Side-chain swaps in a minibinder against archaeal pyroglutamyl-peptidase I

A phenylalanine on a loop of archaeal pyroglutamyl-peptidase I, directly beside another phenylalanine, was the landmark of the site studied here. Nearby strands and loops added isoleucines, further aromatic rings and several charged side chains. A helical minibinder of 71 residues was modelled against this surface. All structures and changes in binding came from computational prediction, and none was measured.

Target sequence: MKRIIVAFIIILLLPSMKAQEKKEIAIVTGFEPFANYDINPSEMVAMQLNGSYIGNVFVVGVVLPVDYEKAEEILHNLIRKYEPSIILCTGLEYNARKINVERIAINLKSIYVDEKWNGIEIINGSAPFILFSNLPVGKIVNEIKSNDIKARQSFFAGTYLCNYVFFIMLNYALHRNEDVKVGFIHFPPLKQQAEYGMDIEEMMKAVEIAIECSSV

Starting binder sequence: FDELKDMVDYAVEVLERAAAQKGLSDKEVDEAIAKLVRTIFDHYLNNKKLMTREEAEELAAKIVEEIAKQQ

The two are predicted to dock like this:
Amino acid sequence: MKRIIVAFIIILLLPSMKAQEKKEIAIVTGFEPFANYDINPSEMVAMQLNGSYIGNVFVVGVVLPVDYEKAEEILHNLIRKYEPSIILCTGLEYNARKINVERIAINLKSIYVDEKWNGIEIINGSAPFILFSNLPVGKIVNEIKSNDIKARQSFFAGTYLCNYVFFIMLNYALHRNEDVKVGFIHFPPLKQQAEYGMDIEEMMKAVEIAIECSSV
Amino acid sequence: FDELKDMVDYAVEVLERAAAQKGLSDKEVDEAIAKLVRTIFDHYLNNKKLMTREEAEELAAKIVEEIAKQQ
């Protein structure tokens, strides 16, 4: 009787434990090099983290093209394929001196014609003017700083691809009712790009911290 | 847009400190930030120049006071 009951309980718990071990998936994006920049540290970070684990979180690292429509299409395909709980987009902010953890995305996109700025448009007329990251941005910044890595909150991710992917992913998460956590990290340049730049290892650590703070 | 970024980041930091002193909830702080950022952008796009830091500080304080009166 006792041995049968114990074995039965263990057998019933094994499928339940396996279901509870369902991997949490984070999509981490970077951007390809653009303009006069030969290197984009966000591309390097995304490529290096791809296929790794951060705690129990499996990372899918992806490099996005600098193109509104193609970047959006890729992101939606990744969401359908992986059903992520975390979407952490990253990009280069060439004038940044610190890791910038973005707090808000703005419902504006810059329009370029023949590589010249041609105005600003609303991204989505049905959405608010700003959307807030649902990552614990304050906690993330504090944890990065506690590792002797320069970091700050930022409240303007620009009005181009970085802000765009951040905004559309936040708007997607809003429609999904809290299931997906969305954030954006802007990296400064690498030290080889600018004397005030940061090391790739610091950028990798910042992303790891952001995912750890955002995971269940 | 670098100068606009610096202004927005500065103004929000000022606003957050003022909001904390008034005991605003997280939701009220988010409302205040949204109003602040919208106003800074509207001013920039309409005038093609940034407001001064003093103007941004006054704006932040005014927004926090208005929201605090709703408590």
């Amino acid at each position: 009787m006792k041995r049968i009951i114990v074995a039965f309980i263990i057998i019933l718990l094994l499928p339940s434990m396996k279901a509870q071990e369902k991997k949490e998936i984070a999509i981490v994006t970077g951007f390809e090099p653009f303009a006069n920049y030969d290197i984009n540290p966000s591309e390097m970070v995304a490529m290096q983290l791809n296929g790794s684990y951060i705690g129990n979180v499996f990372v899918v690292g992806v490099v996005l093209p600098v193109d509104y429509e193609k970047a959006e299409e890729i992101l939606h395909n990744l969401i359908r394929k992986y059903e992520p709980s975390i979407i952490l987009c990253t990009g280069l902010e060439y004038n940044a001196r610190k890791i910038n953890v973005e707090r808000i995305a703005i419902n504006l996109k810059s329009i370029y014609v023949d590589e010249k700025w041609n105005g600003i448009e609303i991204i989505n007329g049905s959405a608010p003017f700003i959307l807030f990251s649902n990552l614990p941005v304050g906690k993330i910044v504090n944890e990065i700083k506690s590792n002797d890595i320069k970091a700050r909150q930022s409240f303007f991710a620009g009005t181009y691809l970085c802000n765009y992917v951040f905004f559309i992913m936040l708007n997607y998460a809003l429609h999904r009712n809290e299931d997906v956590k969305v954030g954006f990290i802007h990296f400064p340049p690498l030290k080889q790009q600018a004397e005030y730049g940061m090391d790739i290892e610091e950028m990798m650590k910042a992303v790891e911290i952001a995912i750890e703070c955002s995971s269940v | 847009f670098d100068e606009l970024k610096d202004m927005v980041d500065y103004a929000v930091e000022v606003l957050e400190r003022a909001a904390a002193q008034k005991g605003l909830s997280d939701k009220e702080v988010d409302e205040a930030i949204a109003k602040l950022v919208r106003t800074i952008f509207d001013h920039y796009l309409n005038n093609k120049k940034l407001m001064t830091r003093e103007e941004a500080e006054e704006l932040a304080a005014k927004i926090v006071e208005e929201i605090a009166k709703q408590q």

The binder's first helix lay along the target's phenylalanine pair, F155 and F156, while its second helix covered target residues I104, I106, F129, I130 and F132. Each variant was made from the baseline, the best design up to that point, and compared with it.

The combination F1L, V12I, E16A and D30N was predicted to diminish binding sharply. In the binder, E16 on the first helix and D30 on the second had both formed salt bridges with the target's R103, and neither alanine nor asparagine preserved them. At the N-terminus, L1 only grazed target F156, on which the phenylalanine had rested, while I12 still met target F155. Lost charge pairing and looser packing could both have contributed.

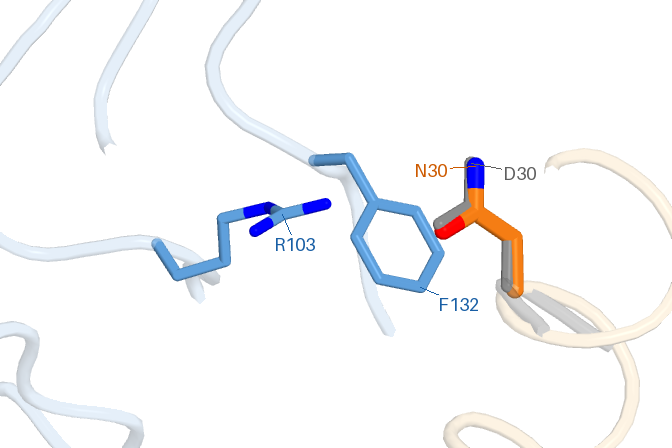
Binder swap D30N beside target R103 and F132, with the old side chain in gray, the new one in orange and target residues in blue. Throughout, dashed lines are the polar contacts of just the one model drawn; the description keeps to bonds found in a majority of the models.

With F1M, V12I, D30E and L45F, the modelled interface was essentially unchanged in quality. Methionine maintained the contact with target F156, and F45 on the second helix reached target I120 more fully than leucine had. E30 stayed against target F132 and lost the salt bridge to R103, although it retained a negative charge. Gains and losses may have cancelled, and the starting design remained the baseline.

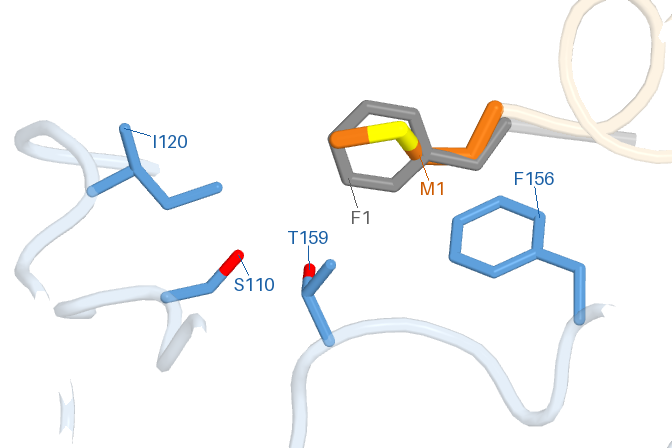
Binder swap F1M with target S110, I120, F156 and T159.

The pair D9N and F41L was expected to help. On the first helix, N9 gave up the aspartate's salt bridge to target R152 but kept its hydrogen bond to the backbone of F155 and settled against S154. On the second, L41 held the contacts with target I106, F129 and F156 while releasing L108. The surrounding charges also rearranged: binder D6 paired with target R152 and binder K5 with target E93, while binder E16 lost its bridge to R103. The smaller leucine and neutral amide may have let the helices seat better, though their effects were not separated. Both swaps entered the baseline.

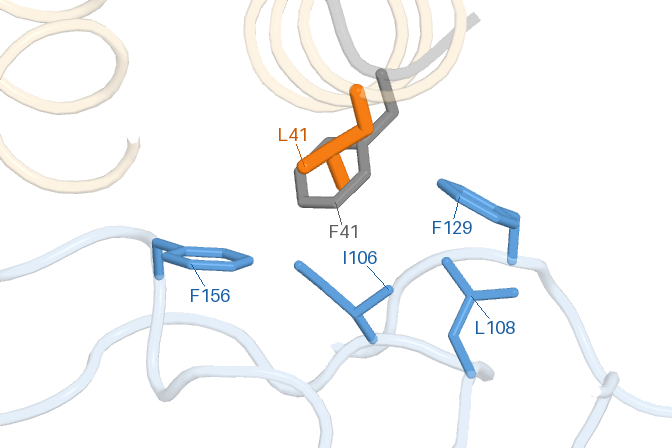
Binder swap F41L among target I106, L108, F129 and F156.

The modelled interface deteriorated with V8A, E16L, D30N and L45G. Binder V8 had nestled against target F155 and F156, which the shorter alanine scarcely reached. N30 replaced the salt bridge to target R103 with a hydrogen bond, usually a weaker attraction. L16 and G45 lost only marginal contacts, although glycine can also destabilize a helix. Thinner packing at position 8 and the missing charge at position 30 were plausible causes.

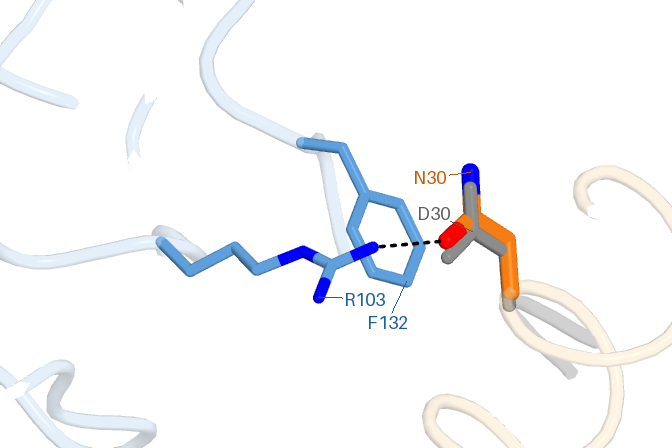
Binder swap D30N next to target R103 and F132.

Together, D2L and V37F were expected to hurt considerably. L2 escaped the aspartate's unfavorable proximity to target E93 but lost a hydrogen bond to N95. On the second helix, V37 had fitted against target I104 and I130. The larger phenylalanine left I104 and extended to I106, F129 and F156, while binder V8 and L41 both lost their hold on F156. This suggested that the ring crowded out its neighbors instead of filling spare room.

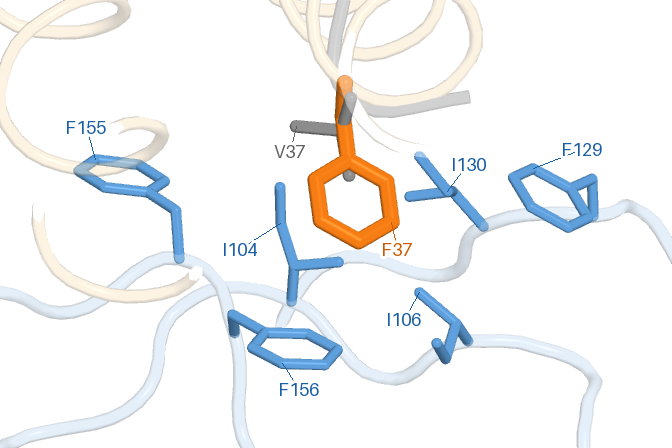
Binder swap V37F with target I104, I106, F129, I130, F155 and F156.

A variant carrying F1M, D2G, V8I and E13D was predicted to boost binding. M1 remained on target F156, and I8 offered a slightly larger branched side chain to F155 and F156. Glycine at position 2 sacrificed the contacts with target N95 but removed an acid from beside E93. Position 13 had no lasting contact in either form. Elsewhere, binder E16 gained a hydrogen bond to target Q153, and binder K5 no longer sat close to the like charge of R152. Reduced repulsion and fuller packing were reasonable explanations, though no swap could be credited alone. All four were carried into the new baseline.

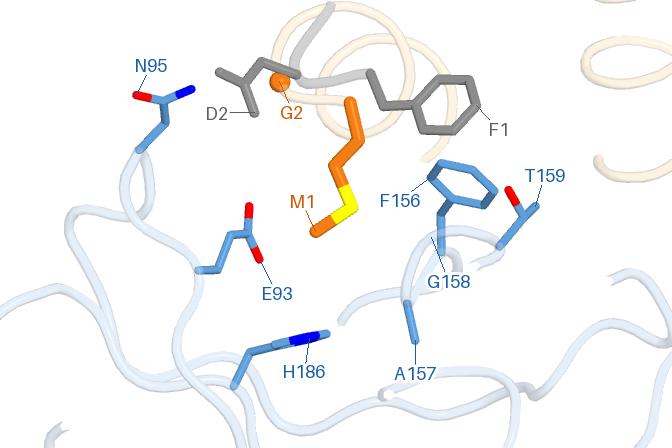
Binder swaps F1M and D2G near target E93, N95, F156 and T159.

E16I with K27A made no appreciable difference to predicted binding. I16 lost the hydrogen bond to target Q153 and only brushed F155, while position 27 on the second helix stayed clear of the target. That hydrogen bond therefore appeared dispensable, and the baseline was retained.

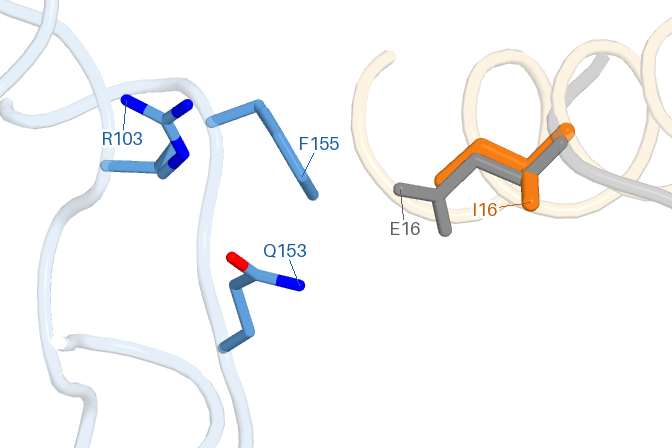
Binder swap E16I near target R103, Q153 and F155.

When M1Y, K5F, I33W and L45G were combined, the modelled interface deteriorated severely. No reliable bound arrangement emerged, so the new contacts could not be assessed. In the baseline, K5 on the first helix formed salt bridges with target E93 and E102 and hydrogen bonds with S154 and the backbone of F156, none of which a phenylalanine side chain could supply. Tryptophan may also have been too bulky where binder I33 had met target F132 and F155.

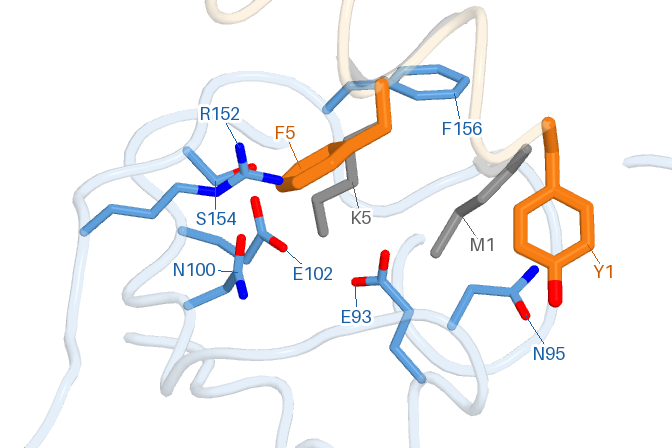
Binder swaps K5F and M1Y, laid onto the earlier design's pose, with target E93, E102, S154 and F156.

E31K and R53K were expected neither to help nor to hurt, and were not kept. These binder positions, on the second and third helices, made no persistent contact with the target before or after. This probably explained why even a charge reversal was tolerated.

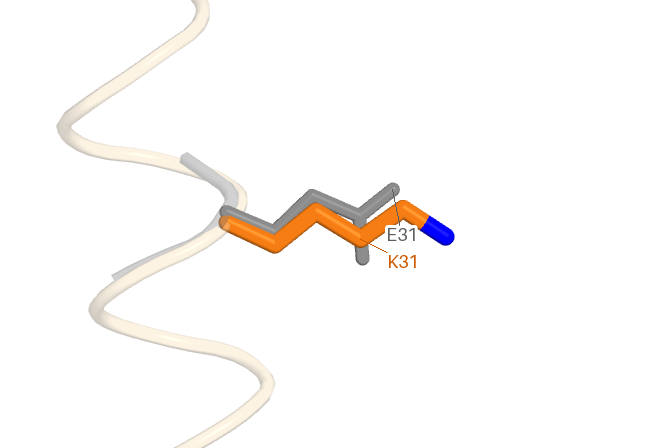
Binder swap E31K, with no target residue near enough to be drawn.

A large drop in binding was predicted for I8L with D30G. Leucine has the same size as isoleucine but branches farther from the backbone, and L8 held target F156 while losing F155. G30 lost the salt bridge to target R103 and nearly all contact with F132. Binder N9 also lost a hydrogen bond to target S154. The grip of both helices thus appeared to loosen at once.

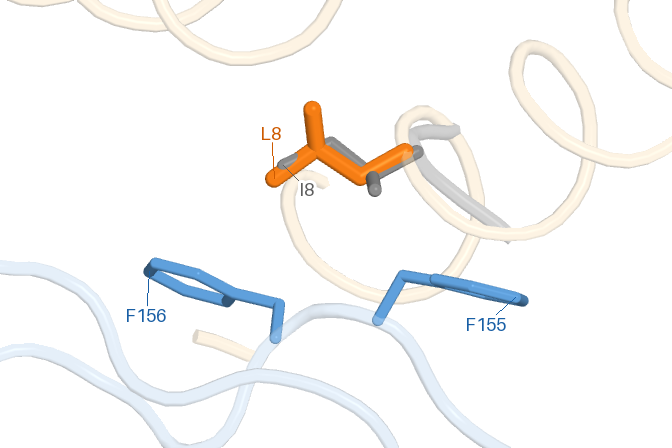
Binder swap I8L against target F155 and F156.

Predicted binding held steady with R38S and T39R, both on the second helix. Serine still touched target F129, as the arginine had, and position 39 had no stable partner either way. The contact at position 38 apparently needed neither length nor positive charge. The baseline stayed in place.

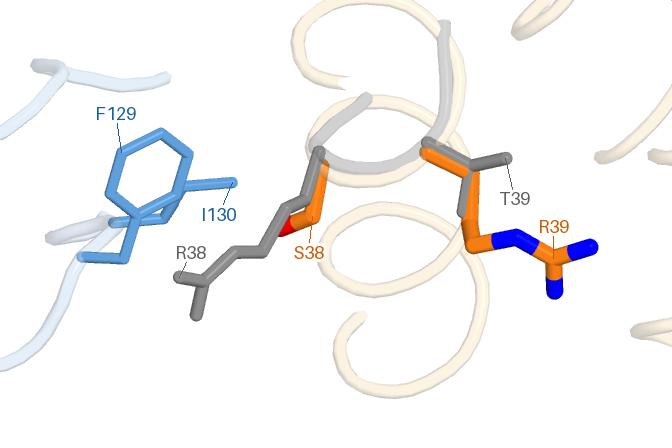
Binder swaps R38S and T39R near target F129 and I130.

The set K5Y, N9E, I33M and R38F was expected to hurt. Y5 lay against target E93 and F156 but reproduced none of the lysine's salt bridges or hydrogen bonds. E9 traded hydrogen bonds to target S154 and the F155 backbone for a salt bridge to R152, which binder D6 lost. M33 kept target F155 but left F132, while F38 remained on F129. Binder M1 and I8 also slipped off F156 and F155, respectively, suggesting that the polar contacts had helped position the first helix.

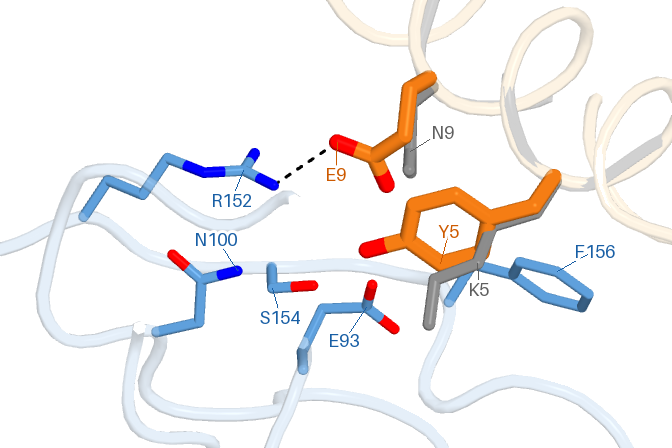
Binder swaps K5Y and N9E, with the old binder laid onto the new pose, beside target E93, R152, S154 and F156.

V12I combined with D30S was predicted to diminish binding. I12 touched target F155 just as valine had, whereas S30 stayed on F132 without the salt bridge to R103. Nearby packing shifted, with binder I33 leaving target F155 and binder V37 moving from I104 to I106. Since V12I had also appeared in a variant with no net change, the lost acid was the likelier cause. Every variant with an uncharged residue at position 30 had fared worse, though always alongside other swaps.

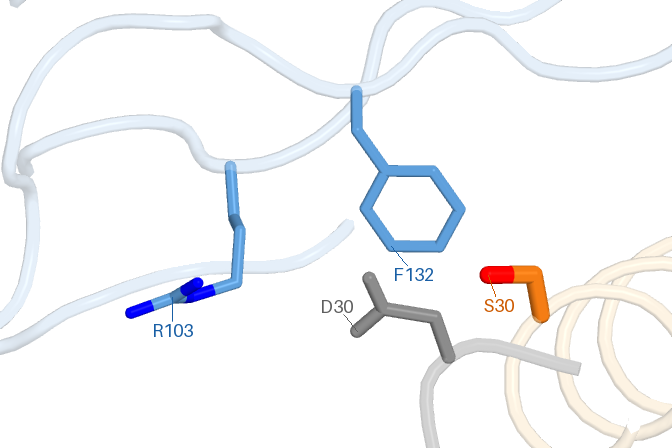
Binder swap D30S beside target R103 and F132.

With K5F and I33M, the modelled interface deteriorated markedly. F5 rested on target E93 and F156 without the lysine's polar bonds, and M33 again lost target F132. As in the tyrosine variant, binder M1, D6 and I8 lost their respective contacts with target F156, R152 and F155. The repeated pattern suggested that an aromatic ring could not replace lysine in this acidic corner, although I33M was present both times and may have shared the responsibility.

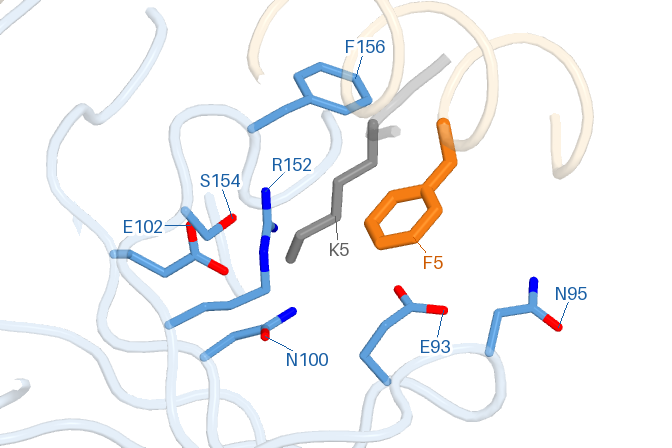
Binder swap K5F among target E93, E102, R152, S154 and F156.

M1R, L4I, I8V and V37N were expected to hurt substantially. R1 only skimmed target F156 and its surroundings, where methionine had made firm contact. I4 and V8 retained their aromatic partners. N37 gained a hydrogen bond to the backbone of target F155 but lost I104, and binder K5 lost its bridge to target E93. Placing polar side chains at the hydrophobic positions 1 and 37 probably cost more than the new bond returned.

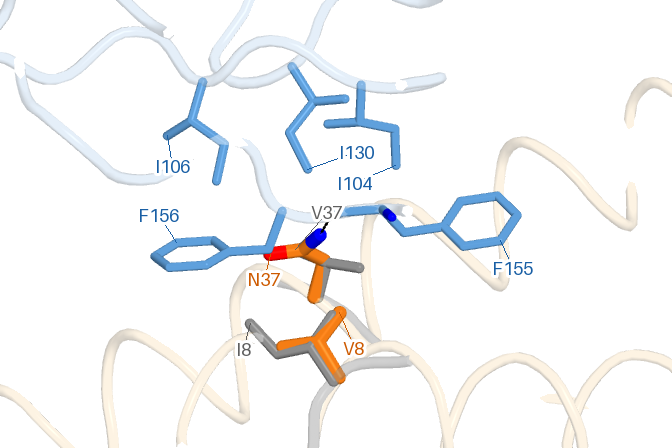
Binder swaps V37N and I8V with target I104, I106, I130, F155 and F156.

The best design overall carried D9N and F41L together with F1M, D2G, V8I and E13D. It was predicted to bind far better than the starting design, and its interface was modelled with confidence.

Final binder sequence: MGELKDMINYAVDVLERAAAQKGLSDKEVDEAIAKLVRTILDHYLNNKKLMTREEAEELAAKIVEEIAKQQ

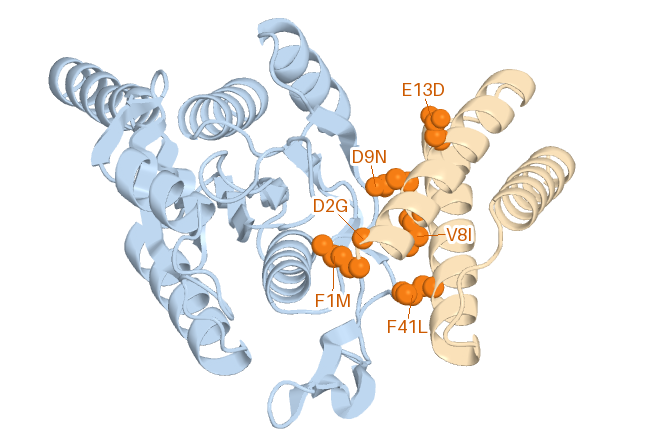
The final complex, with the target in pale blue, the binder in pale orange and side chains that differ from the start as orange spheres.

Although no swap was tested alone, the predictions favored close hydrophobic packing around target F155 and F156, supplied by binder M1, L4, I8, V12 and L41. Position 8 was best served by a branched isoleucine, as variants with alanine or leucine there lost packing. On the second helix, they favored I33 against target F132 and F155, and a compact, nonpolar V37 against I104 and I130.

Around this core, the favored polar residues were K5 for target E93, E102 and S154, N9 for S154 and the F155 backbone, and D6 for R152. They also included an acid at position 30 near target R103, where aspartate formed the salt bridge, and glycine in place of the acid at position 2. Binder positions 16, 27, 31, 38, 39 and 53 appeared tolerant. The predictions argued against aromatic residues at position 5, bulky or polar residues at 37, arginine at 1, replacement of I33 by methionine or tryptophan, and loss of the negative charge at 30.